User: The target is the 3-oxoacyl-[acyl-carrier-protein] reductase FabG from bacteria.
Target sequence: MTATRRTAIVTGAAGGLGLAIAERLAKDSLDVALIDIDSAGAEAAADRIEGARGYGCDVTDEGAVVELLDRFESDFGSCPDVLVNNAGIVRFGDLLEHSAKDFRKVLDVNLVGTFIMAQQVGRRMAGRGSGAIVNITSLNAFATSPDAGAYPASKAAVAKLTEQFALTLAPLGVRVNAVAPGFIDSGMSSPIYEDPEVRAFRGASVPAGRIGEAVDVANAVAFLASEQAAYIHGQHLLIDGGVGISLKKQMPRKAPTRAEK
Starting nanobody sequence: QVQLQESGGGLVQAGGSLRLSCAASGRTSSLDAMAWFRQTPGKEREFVAAIRLISGRTLYADSVKGRLTISRGNAKNTVSLQMNVLKPDDTAVYYCAALENSPVRVFDYWGQGTQVTVSS

Predicted complex (target, then binder):
């Protein structure tokens, strides 16, 4: 009998939210492959995580993805039990001045890259009859930022793609879901934010009273990847401290006055 | 992506007043608040005051309460720091910061700083 640990791939994992997700899954005793286009960064990050390995891969290159997955199987013994699609980019700009080249690039990384990874890994998971895929979107899939170029559109498209893969893969034993982070400090560490009053001031626009941390998102990812989410298919979970629903509750219905209360 | 321009620094006698200004330009739609920090040589940067751009709600460090007042300027994304009853201990480089809270990122922008010198 071999006590085989579950395995995971996390893309965009050289730093930030992807790294925090990889660390969180490793704490759940998964052996994690950290994937990034920055291969040296992925390797350095993995060196700090027991049982992890770093790999360079451009998720938009289907041939490179296939080669990566062959190496993963050689190194870890089978296809991954968990895939987290976190790789993504943003190109800011006024929409009326934003170039089509930048727009296409964002769609290529965020949407097509997610499709390639989900398809290639999903085929292998389906052949095994088991697996879980978690796509990282954004509150921007629900509430648009006007100067974020293609980013909101790309994340909304990934949300729909999540449903499509969920329906396709559910009869094959594979679950597919998404998480949508809100305002997350995934790499900022500063003595300023250790002051409780400054932290509360910074987070006052969030109904939960604080800016989110990478661990808030990573915990939701770990849940959706776990057996406790066995009946959850095609869902898109906001991890935003209530920001996404607060605008509807703030819309005035009557002109408020002092005398009114 | 966001540029901050401080102005209004200079030399002033103890007990005097000075008004600093900071204007944010560029991609400002996701800015939630602006703030002032200061740094004396050999010490870490210290919080002075902050203001939320839409509501006008403020926060002050205890060390400056009652003497320094942050307010929004007339121009969009402009803040000022009115500094009264200045002491030699207020001598520092004053930095403007702009605080971005967005679903794309949480990030802070910093100006180049403006020197305030209070002579005794």
């Amino acid at each position: 009998m071999t006590a085989t640990r579950r395995t995971a791939i996390v893309t965009g994992a050289a730093g930030g939210l992807g790294l925090a997700i990889a660390e969180r899954l490793a704490k759940d005793s998964l052996d994690v492959a950290l994937i990034d286009i920055d291969s040296a960064g992925a390797e350095a990050a993995a060196d700090r995580i027991e049982g992890a390995r770093g790999y360079g891969c451009d998720v938009t290159d289907e041939g490179a993805v296939v080669e990566l997955l062959d190496r993963f199987e050689s190194d870890f013994g089978s296809c991954p039990d968990v895939l987290v699609n976190n790789a993504g980019i943003v190109r800011f700009g006024d929409l009326l001045e934003h170039s089509a080249k930048d727009f296409r690039k964002v769609l290529d990384v965020n949407l097509v890259g997610t499709f390639i990874m989900a398809q290639q890994v999903g085929r292998r998971m389906a052949g095994r009859g088991s697996g879980a895929i978690v796509n990282i979107t954004s509150l921007n899939a629900f509430a648009t930022s006007p100067d974020a170029g293609a980013y909101p559109a790309s994340k909304a498209a990934v949300a729909k793609l999540t449903e499509q893969f969920a329906l396709t893969l559910a009869p094959l034993g594979v679950r597919v879901n998404a998480v949508a982070p809100g305002f997350i400090d995934s790499g900022m560490s500063s003595p300023i934010y250790e002051d409780p009053e400054v932290r509360a001031f910074r987070g006052a626009s969030v109904p939960a009273g604080r800016i989110g941390e990478a661990v808030d998102v990573a915990n939701a990812v770990a849940f959706l990847a776990s057996e406790q989410a066995a009946y959850i298919h095609g869902q898109h979970l906001l991890i935003d401290g209530g920001v996404g629903i607060s605008l509807k509750k703030q819309m005035p219905r009557k002109a408020p006055t002092r005398a009114e209360k | 992506q966001v540029q901050l321009q401080e102005s209004g620094g200079g030399l002033v006698q103890a007990g005097g007043s000075l008004r600093l200004s900071c204007a944010a330009s560029g991609r400002t739609s996701s800015l939630d608040a602006m703030a002032w920090f200061r740094q004396t040589p050999g010490k870490e940067r210290e919080f002075v005051a902050a203001i939320r751009l839409i509501s006008g709600r403020t926060l002050y460090a205890d060390s400056v309460k009652g003497r320094l007042t942050i307010s929004r300027g007339n121009a969009k994304n402009t803040v000022s720091l009115q500094m009264n009853v200045l002491k030699p201990d207020d001598t520092a480089v004053y930095y403007c910061a702009a605080l971005e809270n967005s679903p794309v990122r949480v990030f802070d922008y910093w100006g180049q700083g403006t020197q305030v010198t209070v002579s005794s």
All structures here are modelled, and every verdict on binding comes from a computed estimate of the interface, never from a measurement. Counting residues straight along each chain, the first step is V106->T in CDR3. What does V106 touch, and does the swap help?

Model: V106 packs against the target's F183, I184, D185 and I211. V106->T ranks far lower than the reference, the best design so far, which therefore remains the starting design. The model offers no trustworthy position for T106, so its contacts can't be read. Threonine is about valine's size but more polar, which probably suits the nonpolar side chains here less well.

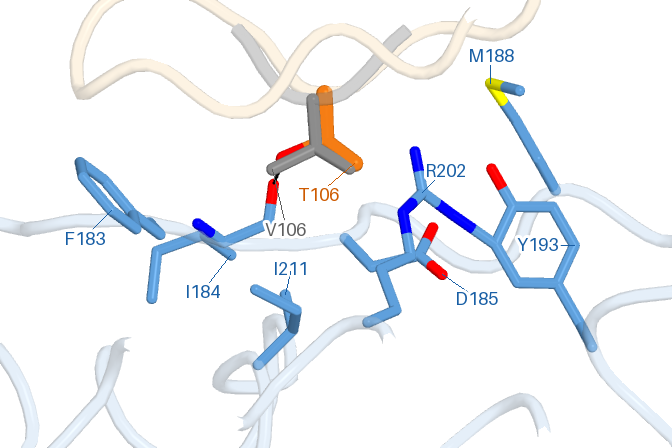
V106->T, with the old side chain in gray, the new one in orange and the target's residues, including F183, I184 and I211, in blue. Each close-up shows one of several predicted models, with close polar atoms joined by dashes; the discussion ignores those that don't recur across predictions.

User: Next is S102->Q, also in CDR3. Does a longer polar side chain find more to hold?

Model: S102 makes only slight contact with the target's G182 and F183. The swap comes out behind in the prediction, and the reference stands. Q102 does reach the target's F92, but P103 loses N140 and V104 trades V90 for P181. The binder's E100 also ends up near the target's D147, and repulsion between those two acids may be part of the cost.

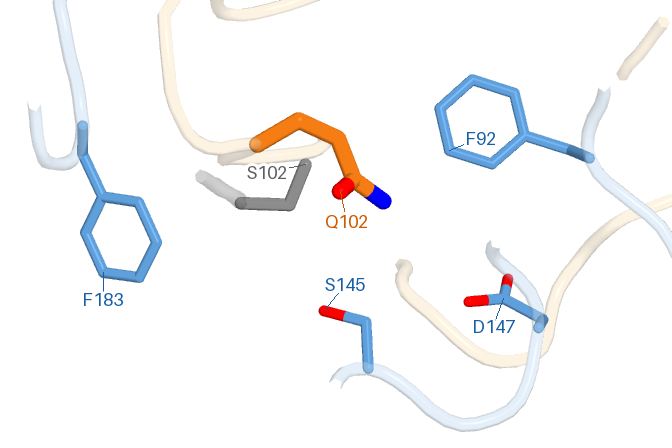
S102->Q beside the target's F92, S145, D147 and F183.

User: Then S30->G/R57->K/V106->Y. S30 lightly touches the target's D147, R57 lightly touches F201, and V106 has the contacts you described. How does the trio fare?

Model: It is predicted to diminish binding by a wide margin, so the reference is unchanged. None of the new side chains is placed reliably. Tyrosine's bulk may be too much for the space valine fills, but with all the swaps made together, the loss can't be pinned on Y106.

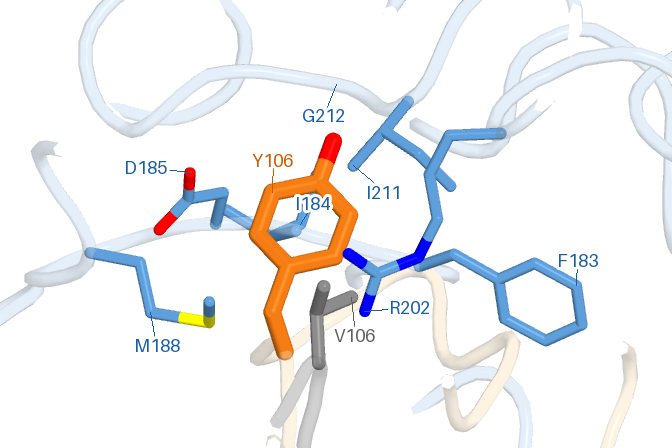
V106->Y laid onto the earlier design's pose, near the target's F183, I184, D185 and I211.

User: What about P103->T? That proline sits in CDR3 against the target's L139, N140 and F183.

Model: This one ranks lower, and the reference holds. T103 still packs on L139 and F183 and gains hydrogen bonds to the target's N140 and S145. Elsewhere, though, R27 stops packing on D147, N101 on F183 and R105 on F92. The new polar contacts apparently don't make up for those losses.

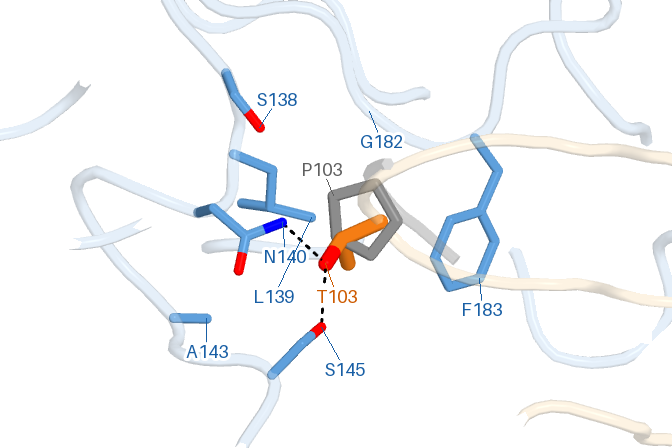
P103->T among the target's L139, N140, S145 and F183.

User: Now E100->T. What was E100 doing?

Model: Its backbone hydrogen-bonds to the target's R202. The swap brings a large predicted loss, and the reference stays put. T100 has no dependable placement. Since any residue has a backbone, the side chain seems to matter too: losing a negative charge near the positive R202 is a likely reason.

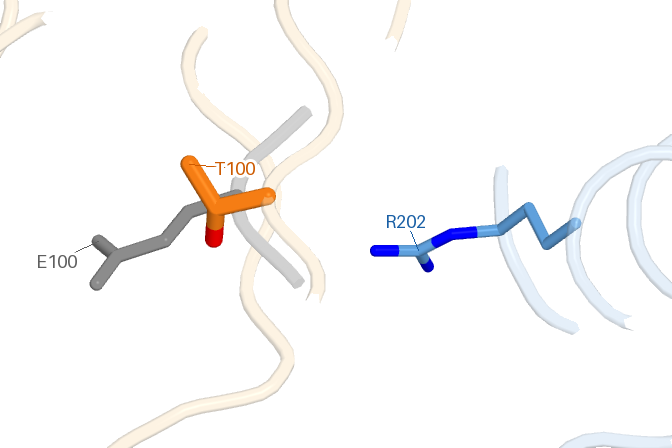
E100->T beside the target's R202.

User: The next step is L59->D/S102->G/D108->F. L59, in CDR2, packs on the target's E197, V198 and F201; S102 has its slight contacts; D108, in CDR3, forms a salt bridge with R202. What happens?

Model: The combination falls far behind in the prediction and isn't carried forward. No new side chain is confidently positioned. D59 would bring a negative charge towards the target's E197, while F108 gives up the charge that pairs with R202. Either could hurt, but the step can't separate them, or rule out G102.

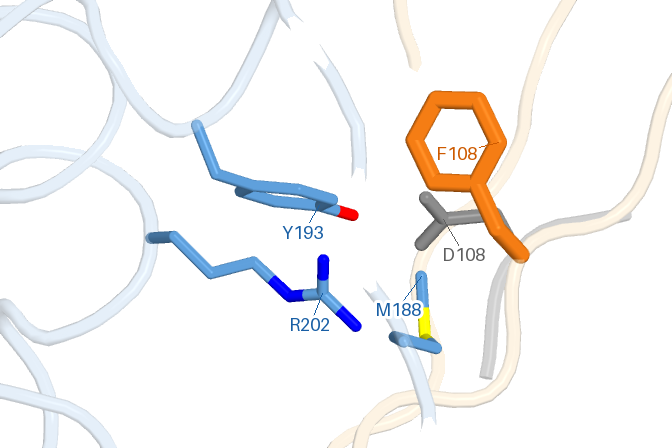
D108->F laid onto the earlier design's pose, near the target's M188, Y193 and R202.

User: And S29->E in CDR1, where S29 hydrogen-bonds to the target's D147?

Model: Predicted binding is essentially level, so the reference is kept. E29 finds no lasting partner on the target, as might be expected of an acid beside D147. The lost hydrogen bond seems to count for little in the prediction.

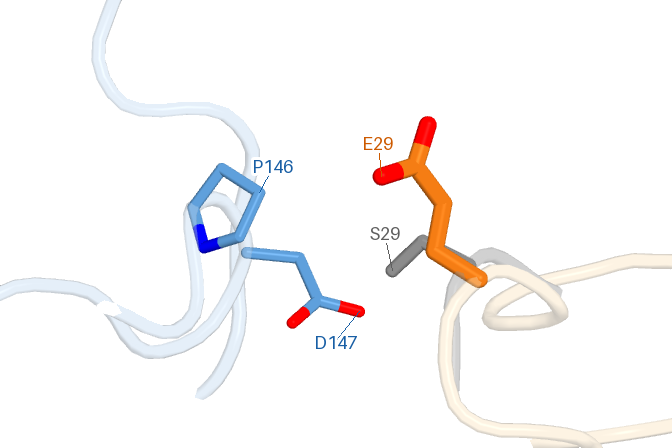
S29->E near the target's P146 and D147.

User: R27->T is close by. R27 packs on the target's F92 and D147 and forms a salt bridge with D147. Does binding depend on it?

Model: Not noticeably: the swap ranks about even with the reference, which again stays. T27 still packs on D147 but can't form the salt bridge, and it no longer touches F92. That charge pair therefore looks less important than its chemistry suggests.

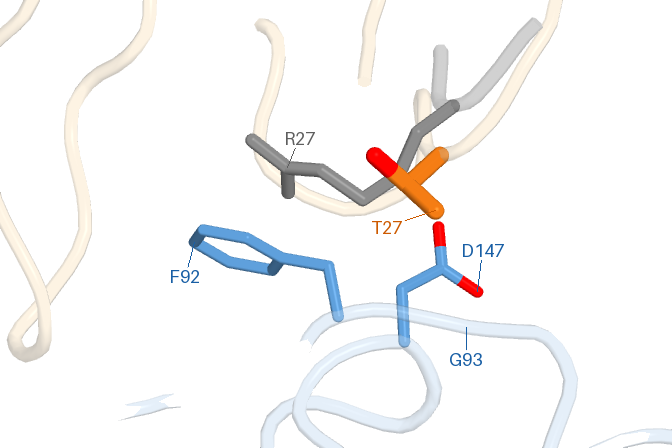
R27->T beside the target's F92, G93 and D147.

User: Back to S102, this time S102->N. Does a shorter amide do better than glutamine there?

Model: The serine it replaces has only that faint contact with the target's G182 and F183, yet the swap is predicted to weaken binding greatly. The reference doesn't change. N102 has no reliable pose, and the contacts don't explain why it falls further than the longer Q102.

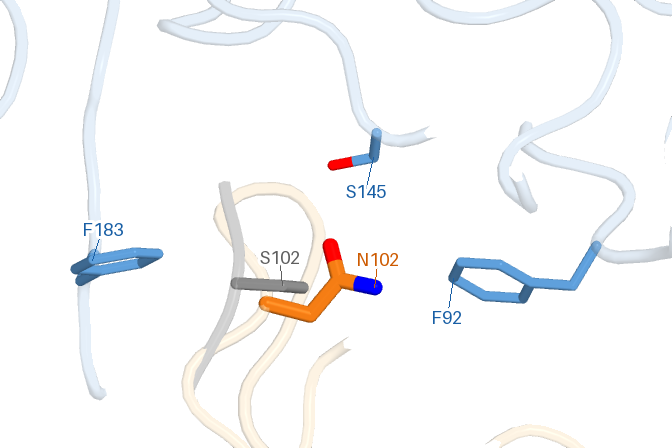
S102->N near the target's F92, S145 and F183.

User: Next comes R27->Y/R52->M/E100->Q. R27 and E100 have the contacts already covered. What about R52?

Model: R52, in CDR2, packs on the target's F201 and S205, and its side chain hydrogen-bonds to the backbone of F201. Together the swaps rank far below the reference, which remains. None of the replacements is placed with confidence. Each position loses a charge; E100 was costly to change alone and R27 was not, so Q100 is a plausible contributor, though M52 can't be cleared.

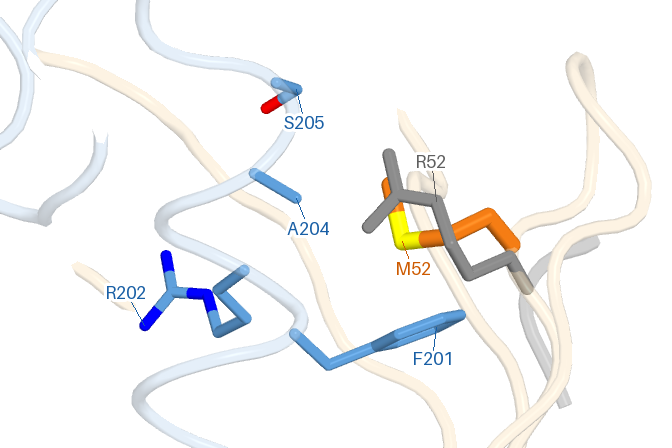
R52->M around the target's F201, R202, A204 and S205.

User: Then R57->S/V106->A/D108->E. R57 only grazes F201, V106 packs on F183, I184, D185 and I211, and D108 pairs with R202. Glutamate keeps the charge, so does the set hold up?

Model: No, it shows a steep predicted loss and is dropped. The model gives no clear position for S57, A106 or E108. Glutamate is longer than aspartate and may not fit the same space, but nothing here isolates it from the other swaps.

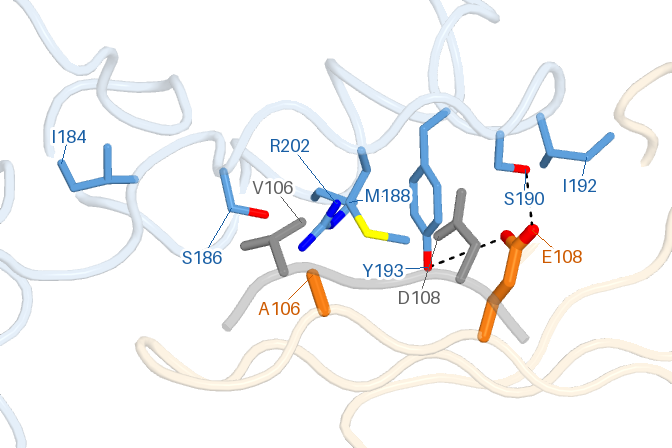
V106->A and D108->E near the target's I184, S186, Y193 and R202.

User: E100->Y puts an aromatic ring where the acid was. Could it stack on R202?

Model: E100 meets R202 through its backbone, and a ring could in principle lie against an arginine. In the prediction, however, this swap comes out far behind, so the reference stays. Y100 has no trustworthy pose. As with T100, the negative charge is gone, which fits a need for an acid near R202.

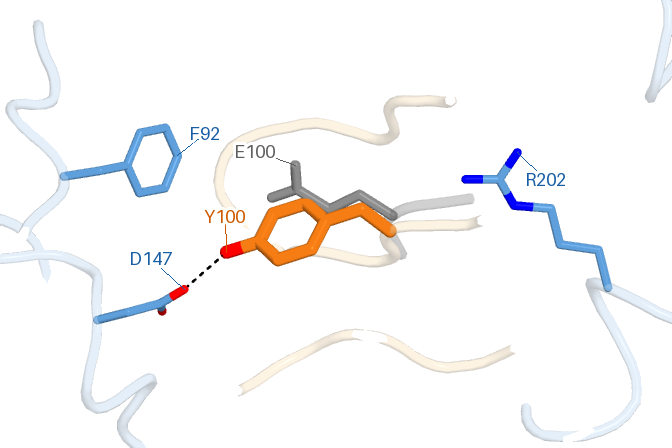
E100->Y near the target's F92, D147 and R202.

User: What of L59->V/S102->V/R105->Y? L59 packs on E197, V198 and F201, S102 has its slight contacts, and R105, in CDR3, packs on F92.

Model: It ranks much lower, leaving the reference as it was. None of the new residues can be placed reliably. Valine keeps position 59 nonpolar but is shorter than leucine, so it may fill the space less well. That remains a guess, since the swaps came together.

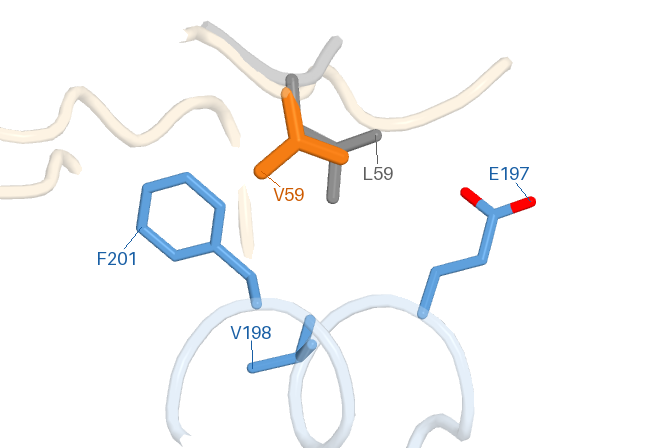
L59->V beside the target's E197, V198 and F201.

User: Now S29->F/S55->G/F107->K. S29 hydrogen-bonds to D147, S55 in CDR2 has no lasting contact, and F107 in CDR3 bonds to R202 through its backbone. Is this an improvement?

Model: Yes, it is predicted to boost binding, and all these swaps carry forward into a new reference. F29 now packs on the target's P146, a match of nonpolar surfaces. K107 keeps the backbone hydrogen bond to R202, G55 still touches nothing, and R27 loses its packing on D147. The F29 contact is suggestive, but the gain can't be assigned to any one swap.

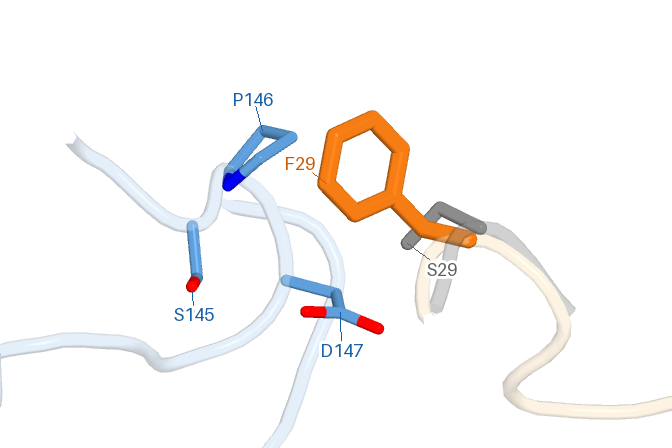
S29->F near the target's S145, P146 and D147.

User: On that reference, try A50->F. A50 is in CDR2 and packs on the target's F201. Does more aromatic surface help?

Model: It brings a predicted loss, so the reference is kept. F50 touches both V198 and F201, more than alanine did, but Q1 loses its contact with F92. The larger ring may disturb the surrounding fit.

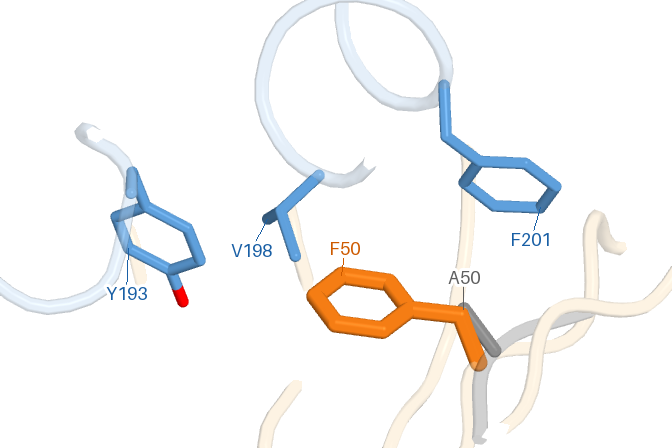
A50->F beside the target's Y193, V198 and F201.

User: V106->A now comes alone. V106 still packs on F183, I184, D185 and I211. Does trimming it cost binding?

Model: On the contrary, it ranks higher and becomes the new reference. A106 keeps F183 and I211, and its backbone hydrogen-bonds to the backbones of the target's I184 and S186. Elsewhere, D32 hydrogen-bonds to S205, A33 packs on F201 and E44 on P191, while Q1 loses F92. A small nonpolar side chain may let the loop sit closer. The earlier failure with A106 included other swaps and a different reference, so the two results needn't conflict.

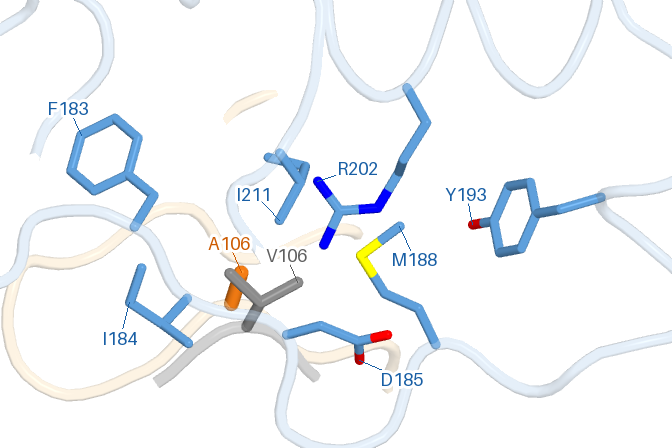
V106->A near the target's F183, I184, D185 and I211.

User: And A50->P/G56->N/V104->N? A50 packs on F201, G56 in CDR2 touches nothing lasting, and V104 in CDR3 packs on the target's V90, F92 and Y151.

Model: This set is predicted to cut binding sharply, and the reference stands. No replacement has a dependable pose. N104 would put a polar amide among largely nonpolar neighbours, a likely problem, though P50 and N56 may share the blame.

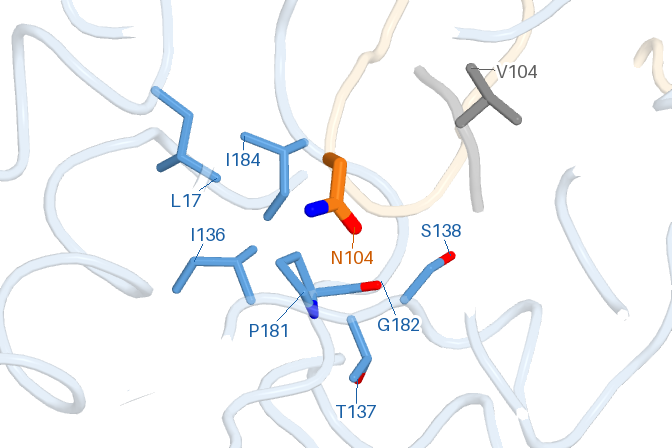
V104->N laid onto the earlier design's pose, near the target's P181, G182 and I184.

User: Which design ranks highest overall?

Model: The current reference, which carries S29->F/S55->G/V106->A/F107->K and is predicted to bind far better than the start.
Best design sequence: QVQLQESGGGLVQAGGSLRLSCAASGRTFSLDAMAWFRQTPGKEREFVAAIRLIGGRTLYADSVKGRLTISRGNAKNTVSLQMNVLKPDDTAVYYCAALENSPVRAKDYWGQGTQVTVSS

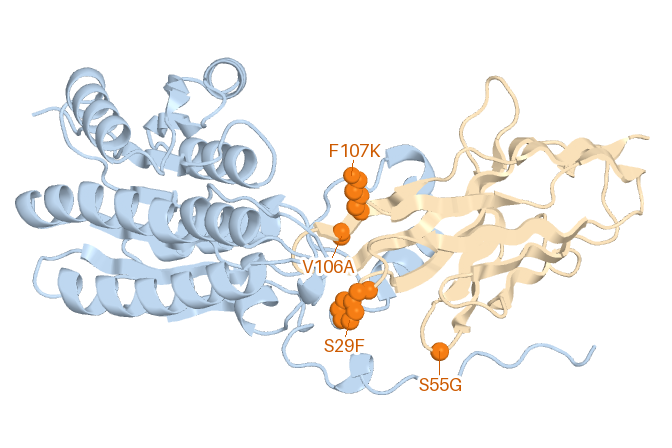
The whole complex, with the target in pale blue, the binder in pale orange and the side chains that differ from the start as orange spheres.

User: So what does this target want from a binder?

Model: The predictions favor a CDR3 that combines nonpolar contacts with acids near the target's R202. At 106, a small nonpolar side chain does best: alanine improves on valine, while threonine alone does badly. P103 suits L139, N140 and F183 better than threonine does. V104 sits well against V90, F92 and Y151, and a polar residue there is a risk, though asparagine was tried only in company.

E100 is best kept, since both single replacements without its charge fall far behind. D108 pairs with R202, and the sets that changed it, even to glutamate, did poorly, though neither isolates it. S102 is best left alone, for reasons the contacts don't show.

In CDR2, the predictions favor a small residue at 50, next to F201. L59 and R52 also look worth keeping, on the weaker evidence of combined swaps. CDR1 is more forgiving: R27->T and S29->E change little, and phenylalanine at 29 can meet P146, though its share of the gain is unknown. Above all, avoid bulk at 50, added polarity at 106 and loss of the acid at 100.